Researcher: The target is a type 1 fimbrial protein from Salmonella enterica: MAVLVMPEMAGAATTGTQTFKAAVTTGTCTVPGSQMTQTIDFGNIPRLKALSGSDTDAETTGVPVVSRNIHFNVTGCPDSTSLIGLEVGFIPWSVAHQGWIKNTGSAGGVAMAITDSGGAVMNTGDVLAPDNSLQNGAVTIEGVVHVYRVVKKGLVTPGGIRGEVTLVLFSA

The starting design is a 64-residue minibinder: MSKRTKELYELFKKNPGSSVIYEMDIEELEEILKLMKKEGKFPPKDIRRVEVVLAHRKQKAAQQ

The predicted pose of the binder on its target:
Amino acid sequence: MAVLVMPEMAGAATTGTQTFKAAVTTGTCTVPGSQMTQTIDFGNIPRLKALSGSDTDAETTGVPVVSRNIHFNVTGCPDSTSLIGLEVGFIPWSVAHQGWIKNTGSAGGVAMAITDSGGAVMNTGDVLAPDNSLQNGAVTIEGVVHVYRVVKKGLVTPGGIRGEVTLVLFSA
Amino acid sequence: MSKRTKELYELFKKNPGSSVIYEMDIEELEEILKLMKKEGKFPPKDIRRVEVVLAHRKQKAAQQ
Repeated sequence: MAVLVMPEMAGAATTGTQTFKAAVTTGTCTVPGSQMTQTIDFGNIPRLKALSGSDTDAETTGVPVVSRNIHFNVTGCPDSTSLIGLEVGFIPWSVAHQGWIKNTGSAGGVAMAITDSGGAVMNTGDVLAPDNSLQNGAVTIEGVVHVYRVVKKGLVTPGGIRGEVTLVLFSA
Repeated sequence: MSKRTKELYELFKKNPGSSVIYEMDIEELEEILKLMKKEGKFPPKDIRRVEVVLAHRKQKAAQQ
């Protein structure tokens, strides 16, 4: 092992990624495969413990530690398509917090969420709508991925951050 | 329109980008969509958001 000398004493910052799993498309609209399986790199999160807001209940503040924009380029929709959306599915952090995505990485005390462009948190099973209408069978659906501290500041532990989200294209 | 639907619509009007619409069922969404279109004071993205959520709920209900 000497090769696996973890620099734990060095206080390495938490790093993490958000990985979207492949989703089932509905009908003839498409989204690039790379966007349906994309990995969002949050970089180093050196102040994960320095989250602003209440020390007792981070979910009460609603303030994320870090956020990243995401987008999905929908194309090829038939002329009969009037509405498009992206259903999100994930294992919730807890029964009480259905909009927080469970962390499957090694970091402790963190969870993730997806919001639409207006800031509304998506519960598992909710559908993310585009800000614009379809044009020539195409539209971009936009959202934001957030990392939250979900425990008291002293209980956060460093490690990987990984969320798994299933995406299903909805069209009507 | 029920008292609950009126209350949810007032909350929605104060912050159309909020998650309030995700608390509404099909009937409530249909009612507020009609009102939103009648009042004509909402940007197209807010109308579209409600339309997409409503259509999605109807599709889920039809799969039962």

Where do they meet?

Modeller: Binder helix 4 lies across target strands bearing Leu83, Glu87, Val127 and Phe170, and reaches loop residues Asp116 and Pro130 to Ser133. From helix 2, binder Tyr22 rests against target Met122 and Asp126. Throughout, residues numbered up to 64 are the binder's, and higher ones the target's. All structures and outcomes are computed rather than measured, with each mutation's effect inferred from how a structure prediction model scores the interface.

Researcher: What does Y22F/R48K/Q59K do?

Modeller: It is far inferior to the start by the score, with no reliable pose. Originally, Arg48 hydrogen-bonds to the target backbone at Asp131 and Asn132, and Gln59 leans on Phe170. Lysine offers fewer hydrogen-bonding options than arginine, and phenylalanine lacks tyrosine's hydroxyl, but any of the three mutations could be responsible.

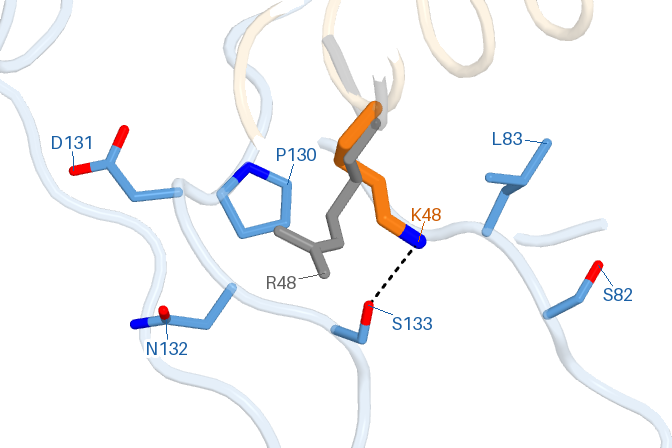
R48K near target Pro130 to Ser133, with the old side chain gray, the new one orange and target residues blue. In every panel, a dashed line is a polar contact in that particular model; the text follows the consensus of the predictions, so the two can differ.

Researcher: And S18N/K60L?

Modeller: That gives a poorer predicted binder. Position 18 in helix 2 only grazes target Ala120 either way. Leucine cannot keep Lys60's salt bridge to target Glu87, which is the likelier cost.

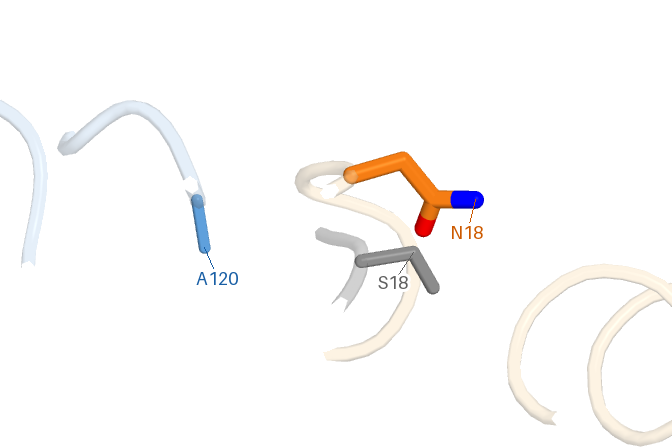
S18N beside target Ala120.

Researcher: How about Y22K/A55L?

Modeller: It is superior by the score and becomes the current lead. Lys22 forms a salt bridge with target Asp126 and a hydrogen bond to Val121's backbone. Ala55 reached only Phe170, whereas Leu55 also covers Leu83 and Ala172, plausibly burying more of this hydrophobic patch. Nearby, Val52 leaves Leu83, and Gln59 trades Phe170 for a hydrogen bond to Ser171's backbone. Either mutation may contribute.

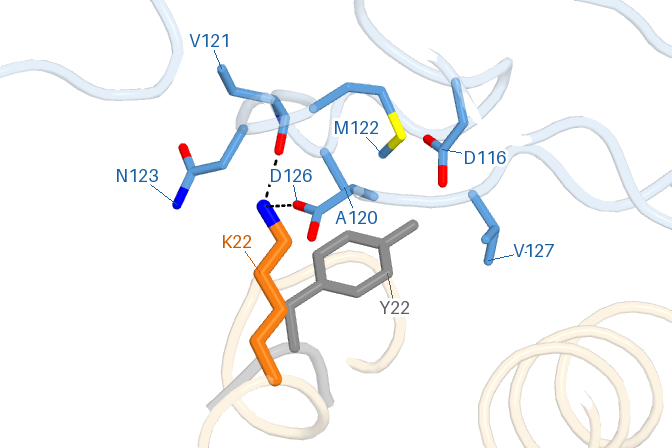
Y22K with target Val121, Met122 and Asp126.

Researcher: What happens with L55A/Q59L?

Modeller: The pair is inferior by the score. Ala55 hardly reaches the patch that leucine covered, and Val52 loses target Ile84. Leu59 settles against Phe170 but cannot hydrogen-bond to Ser171. Lost packing, the lost bond or both could explain it.

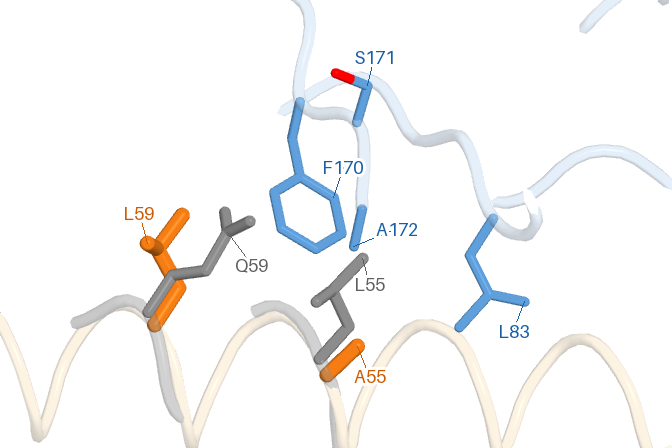
L55A/Q59L with target Leu83, Phe170, Ser171 and Ala172.

Researcher: Where does G17E/K22N leave things?

Modeller: With a better predicted binder, so both mutations carry forward. Glu17, in a binder loop, meets target Gly118, where glycine only brushed Ala120. Asn22 replaces lysine's salt bridge to Asp126 with a hydrogen bond and gives up the Val121 bond. The contacts don't clearly explain the gain, but position 22 apparently needs no charge.

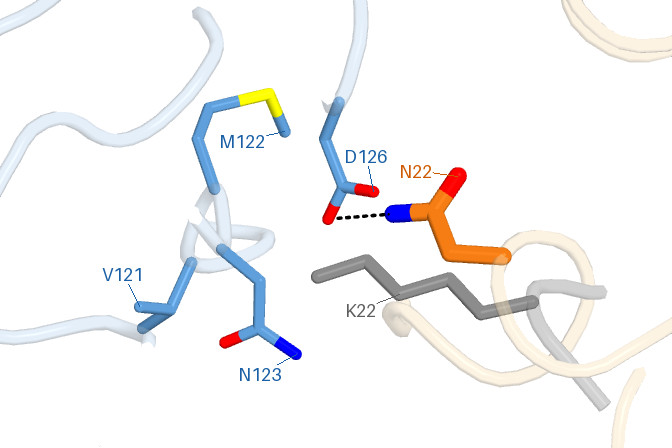
K22N with target Val121 and Asp126.

Researcher: Next is N15K/H56Y.

Modeller: By the score it is far inferior, and the model cannot place it confidently. Loop residue Asn15 has no lasting target contact, while His56 hydrogen-bonds to Glu87 and nestles against Val127 and Phe170. I suspect the longer tyrosine cannot do both jobs in that space.

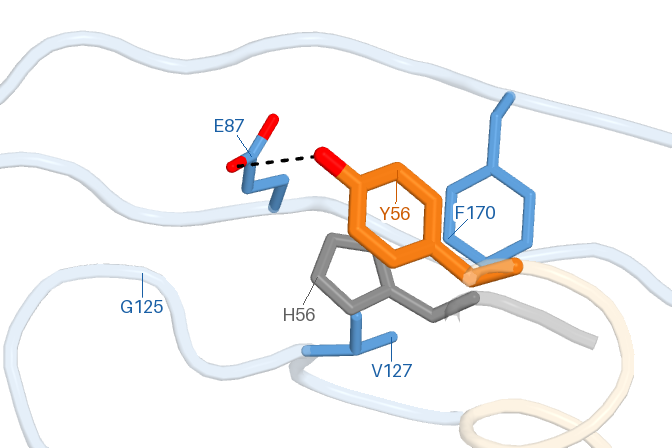
H56Y among target Glu87, Val127 and Phe170.

Researcher: What about S19V/R49Y?

Modeller: It is a much poorer predicted binder. Val19 loses serine's faint contact with target Ala120 and Val121. Tyr49 merely skims Val127 and Ala129 in place of arginine's salt bridge to Asp116, so the missing positive charge probably matters more.

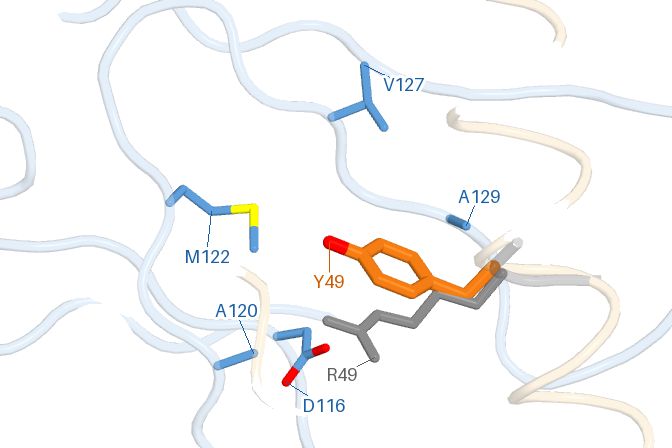
R49Y with target Asp116, Val127 and Ala129.

Researcher: How does E17S/N22Q compare?

Modeller: It is inferior to the current lead by the score. Ser17 adds a hydrogen bond to target Gly118's backbone. Gln22, one carbon longer than asparagine, bonds to Val127's backbone instead of Asp126, and Arg48 slips off Pro130. The cause is unclear, but new hydrogen bonds alone don't ensure a gain.

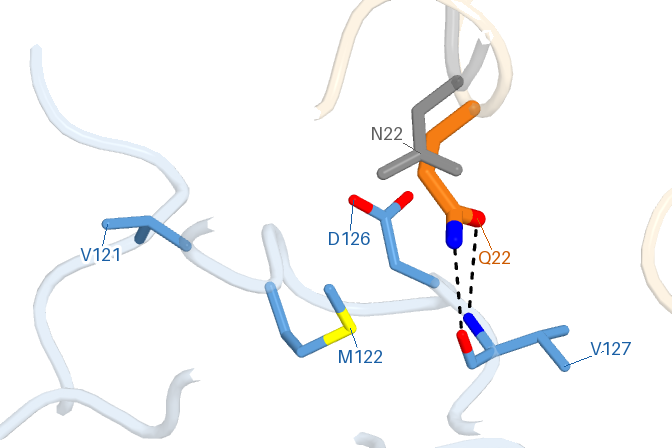
N22Q with target Asp126 and Val127.

Researcher: And two aromatics, R48Y/H56F?

Modeller: The result is a far poorer predicted binder with no dependable pose. Phenylalanine cannot make His56's hydrogen bond to target Glu87, and a rigid tyrosine may not follow the Pro130 to Ser133 loop as arginine does. Either loss might suffice.

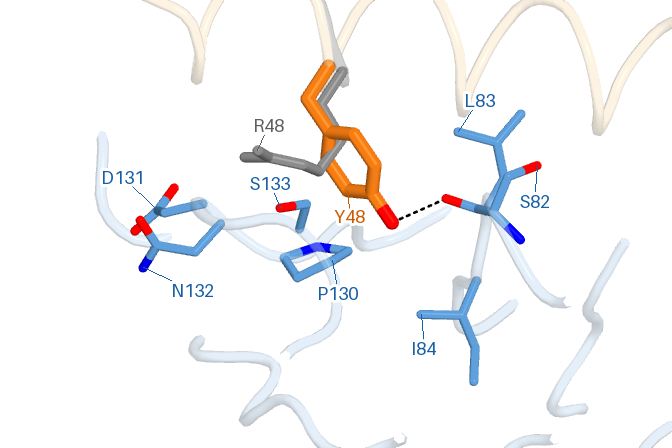
R48Y beside target Pro130 to Ser133.

Researcher: What comes of E23W/V53S?

Modeller: It is greatly inferior by the score, and its placement is uncertain. Glu23 only brushes target Asn123, and Val53 does the same to Val127, so the contacts explain little. Tryptophan may crowd the edge, or serine may weaken helix 4.

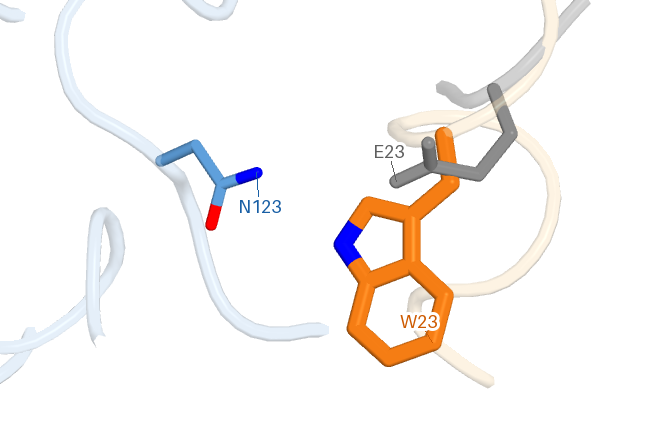
E23W beside target Asn123.

Researcher: And S19P/H56V?

Modeller: This is a much poorer predicted binder, without a trustworthy pose. Valine is short and cannot hydrogen-bond to target Glu87 as His56 does. Proline could also disturb helix 2, so the blame cannot be divided.

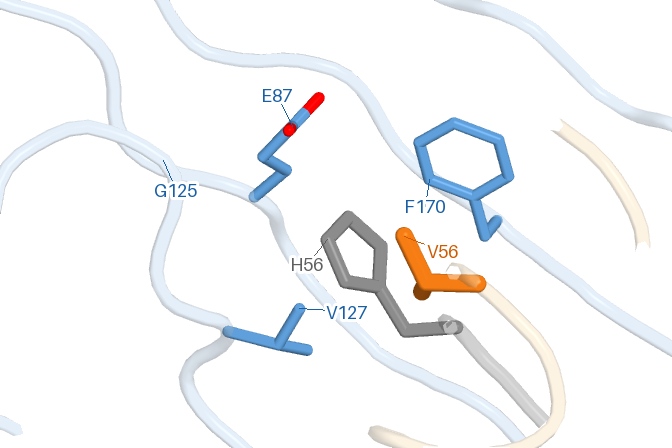
H56V with target Glu87, Val127 and Phe170.

Researcher: How does R49P/E51K fare?

Modeller: The score rates it far inferior, and no convincing pose emerges. Proline removes Arg49's pairing with target Asp116 and probably distorts helix 4. E51K also reverses the charge of a side chain lying against Leu83, with unknown effect.

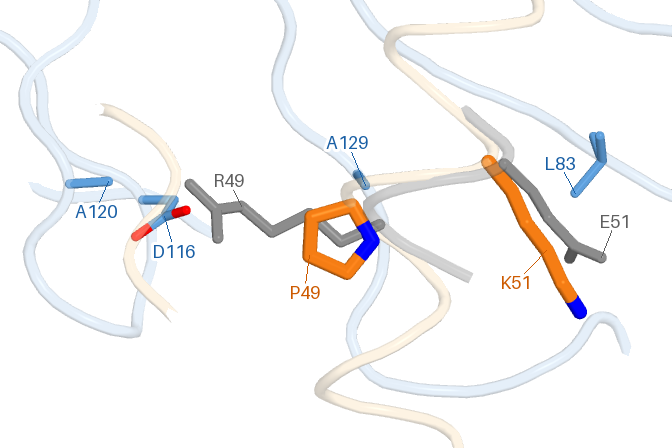
R49P/E51K laid onto the current lead's pose, with target Leu83 and Asp116.

Researcher: What of N22L/R48Q/K60R?

Modeller: It makes a far poorer predicted binder. Arg60 keeps the salt bridge to target Glu87, and Val52 regains Leu83. But Leu22 touches Asp126 without hydrogen-bonding, and Gln48, though bonded to the backbone of Pro130 and Asn132, loses arginine's loop packing and Asp131 bond. Those two mutations seem the likelier causes, since both strip partners from an acidic surface.

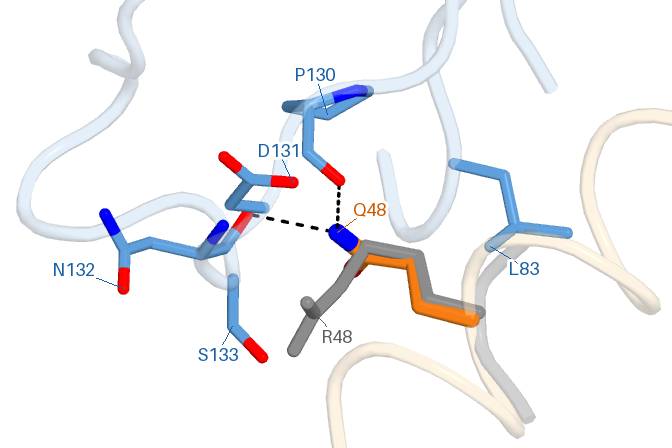
R48Q with target Pro130, Asp131, Asn132 and Ser133.

Researcher: And R49Q/V53Y?

Modeller: That is far inferior by the score, with no settled pose. Neutral glutamine cannot form Arg49's salt bridge to target Asp116, and tyrosine may be too bulky beside Val127.

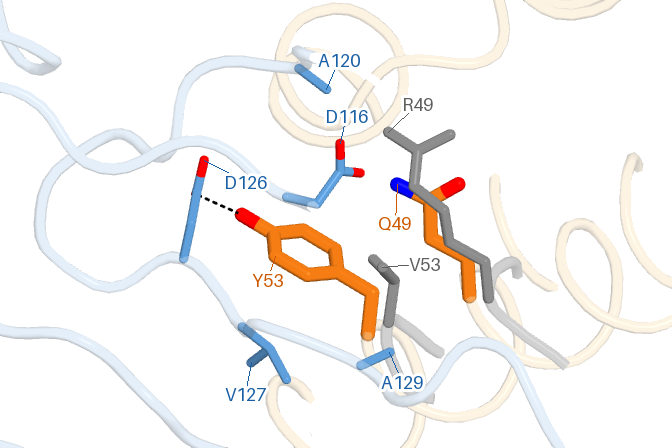
R49Q/V53Y with target Asp116 and Val127.

Researcher: What does S18M/R49K/V50A give?

Modeller: A better predicted binder, which becomes the current lead. Met18 reaches target Ala129, and Lys49 pairs with Asp131 instead of Asp116. Position 50 has no steady contact either way. Val52 gains Leu83 and Val53 gains Val127, while Asn22 moves its hydrogen bond from Asp126 to Val127's backbone. Glu17 loses Gly118, and Lys45 loses Asp131. More hydrophobic packing with the charge retained could explain the gain, though no mutation is isolated.

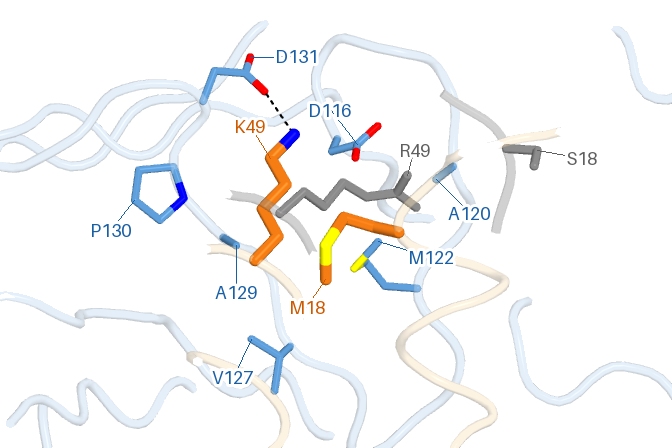
S18M/R49K with target Asp116, Ala129 and Asp131.

Researcher: How about E17R/M18I/E23D?

Modeller: By the score, it is inferior by a wide margin. Arg17 hydrogen-bonds to target Gly118's backbone, branched Ile18 lies on Val127 rather than Ala129, and the shorter Asp23 loses its light touch on Asn123. Arg48 gains a bond to Ser133 and Val52 gains Ala129, but the Lys49 salt bridge and Val53's packing disappear. Those indirect losses may outweigh the gains.

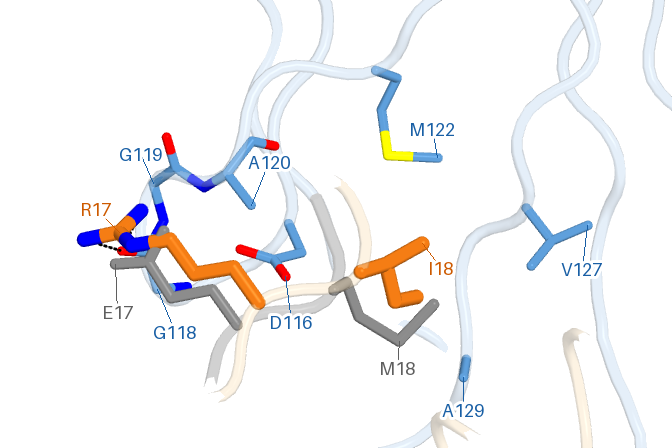
E17R/M18I with target Gly118, Ala120, Val127 and Ala129.

Researcher: And R48K/V52E/H56K?

Modeller: It is a far poorer predicted binder and cannot be positioned reliably. Glu52 would put a charge where valine sits against target Leu83, Ile84 and Phe170, which is usually costly. The lysines also replace Arg48 on the loop and His56's ring beside Glu87, so all three are suspects.

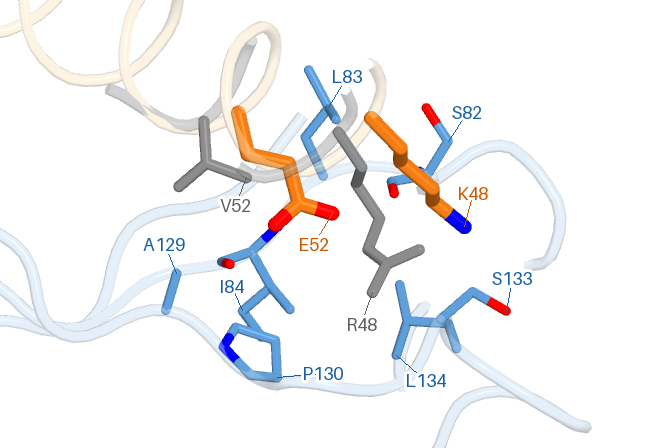
R48K/V52E laid onto the current lead's pose, with target Leu83, Ile84, Pro130 and Ser133.

Researcher: Which design is best overall?

Modeller: The one carrying G17E/S18M/Y22N/R49K/V50A/A55L, far superior to the start by the score and with a confidently predicted interface: MSKRTKELYELFKKNPEMSVINEMDIEELEEILKLMKKEGKFPPKDIRKAEVVLLHRKQKAAQQ

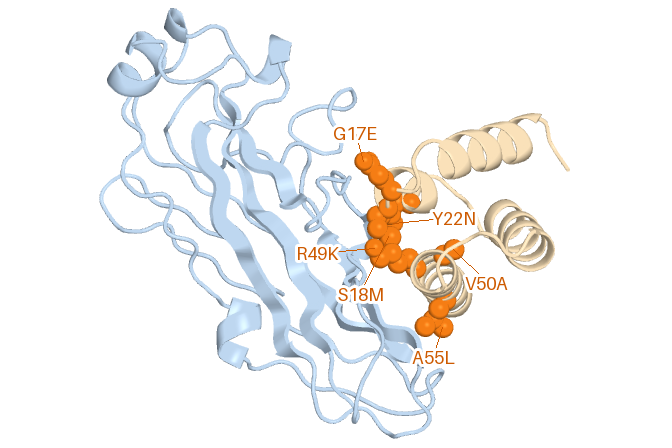
The final complex, with the target pale blue, the binder pale orange and side chains that differ from the start as orange spheres.

Researcher: So what does this target want from a binder?

Modeller: The predictions favor a hydrophobic centre on helix 4: Val52 and Leu55 over target Leu83 and Phe170, and Val53 against Val127. They favor His56 and Lys60 at target Glu87, Gln59 at Ser171's backbone, Arg48 along the Asp131 to Ser133 loop, and a positive residue at 49 within reach of an aspartate. On helix 2, they favor methionine at 18 against Ala129 and a compact polar residue at 22 beside Asp126.

They disfavor replacing Arg48 or His56, removing the charge at 49 or 60, shrinking Leu55, and putting charge at 52 or proline in the contacting helices. Every trial combines mutations, so each preference remains an inference.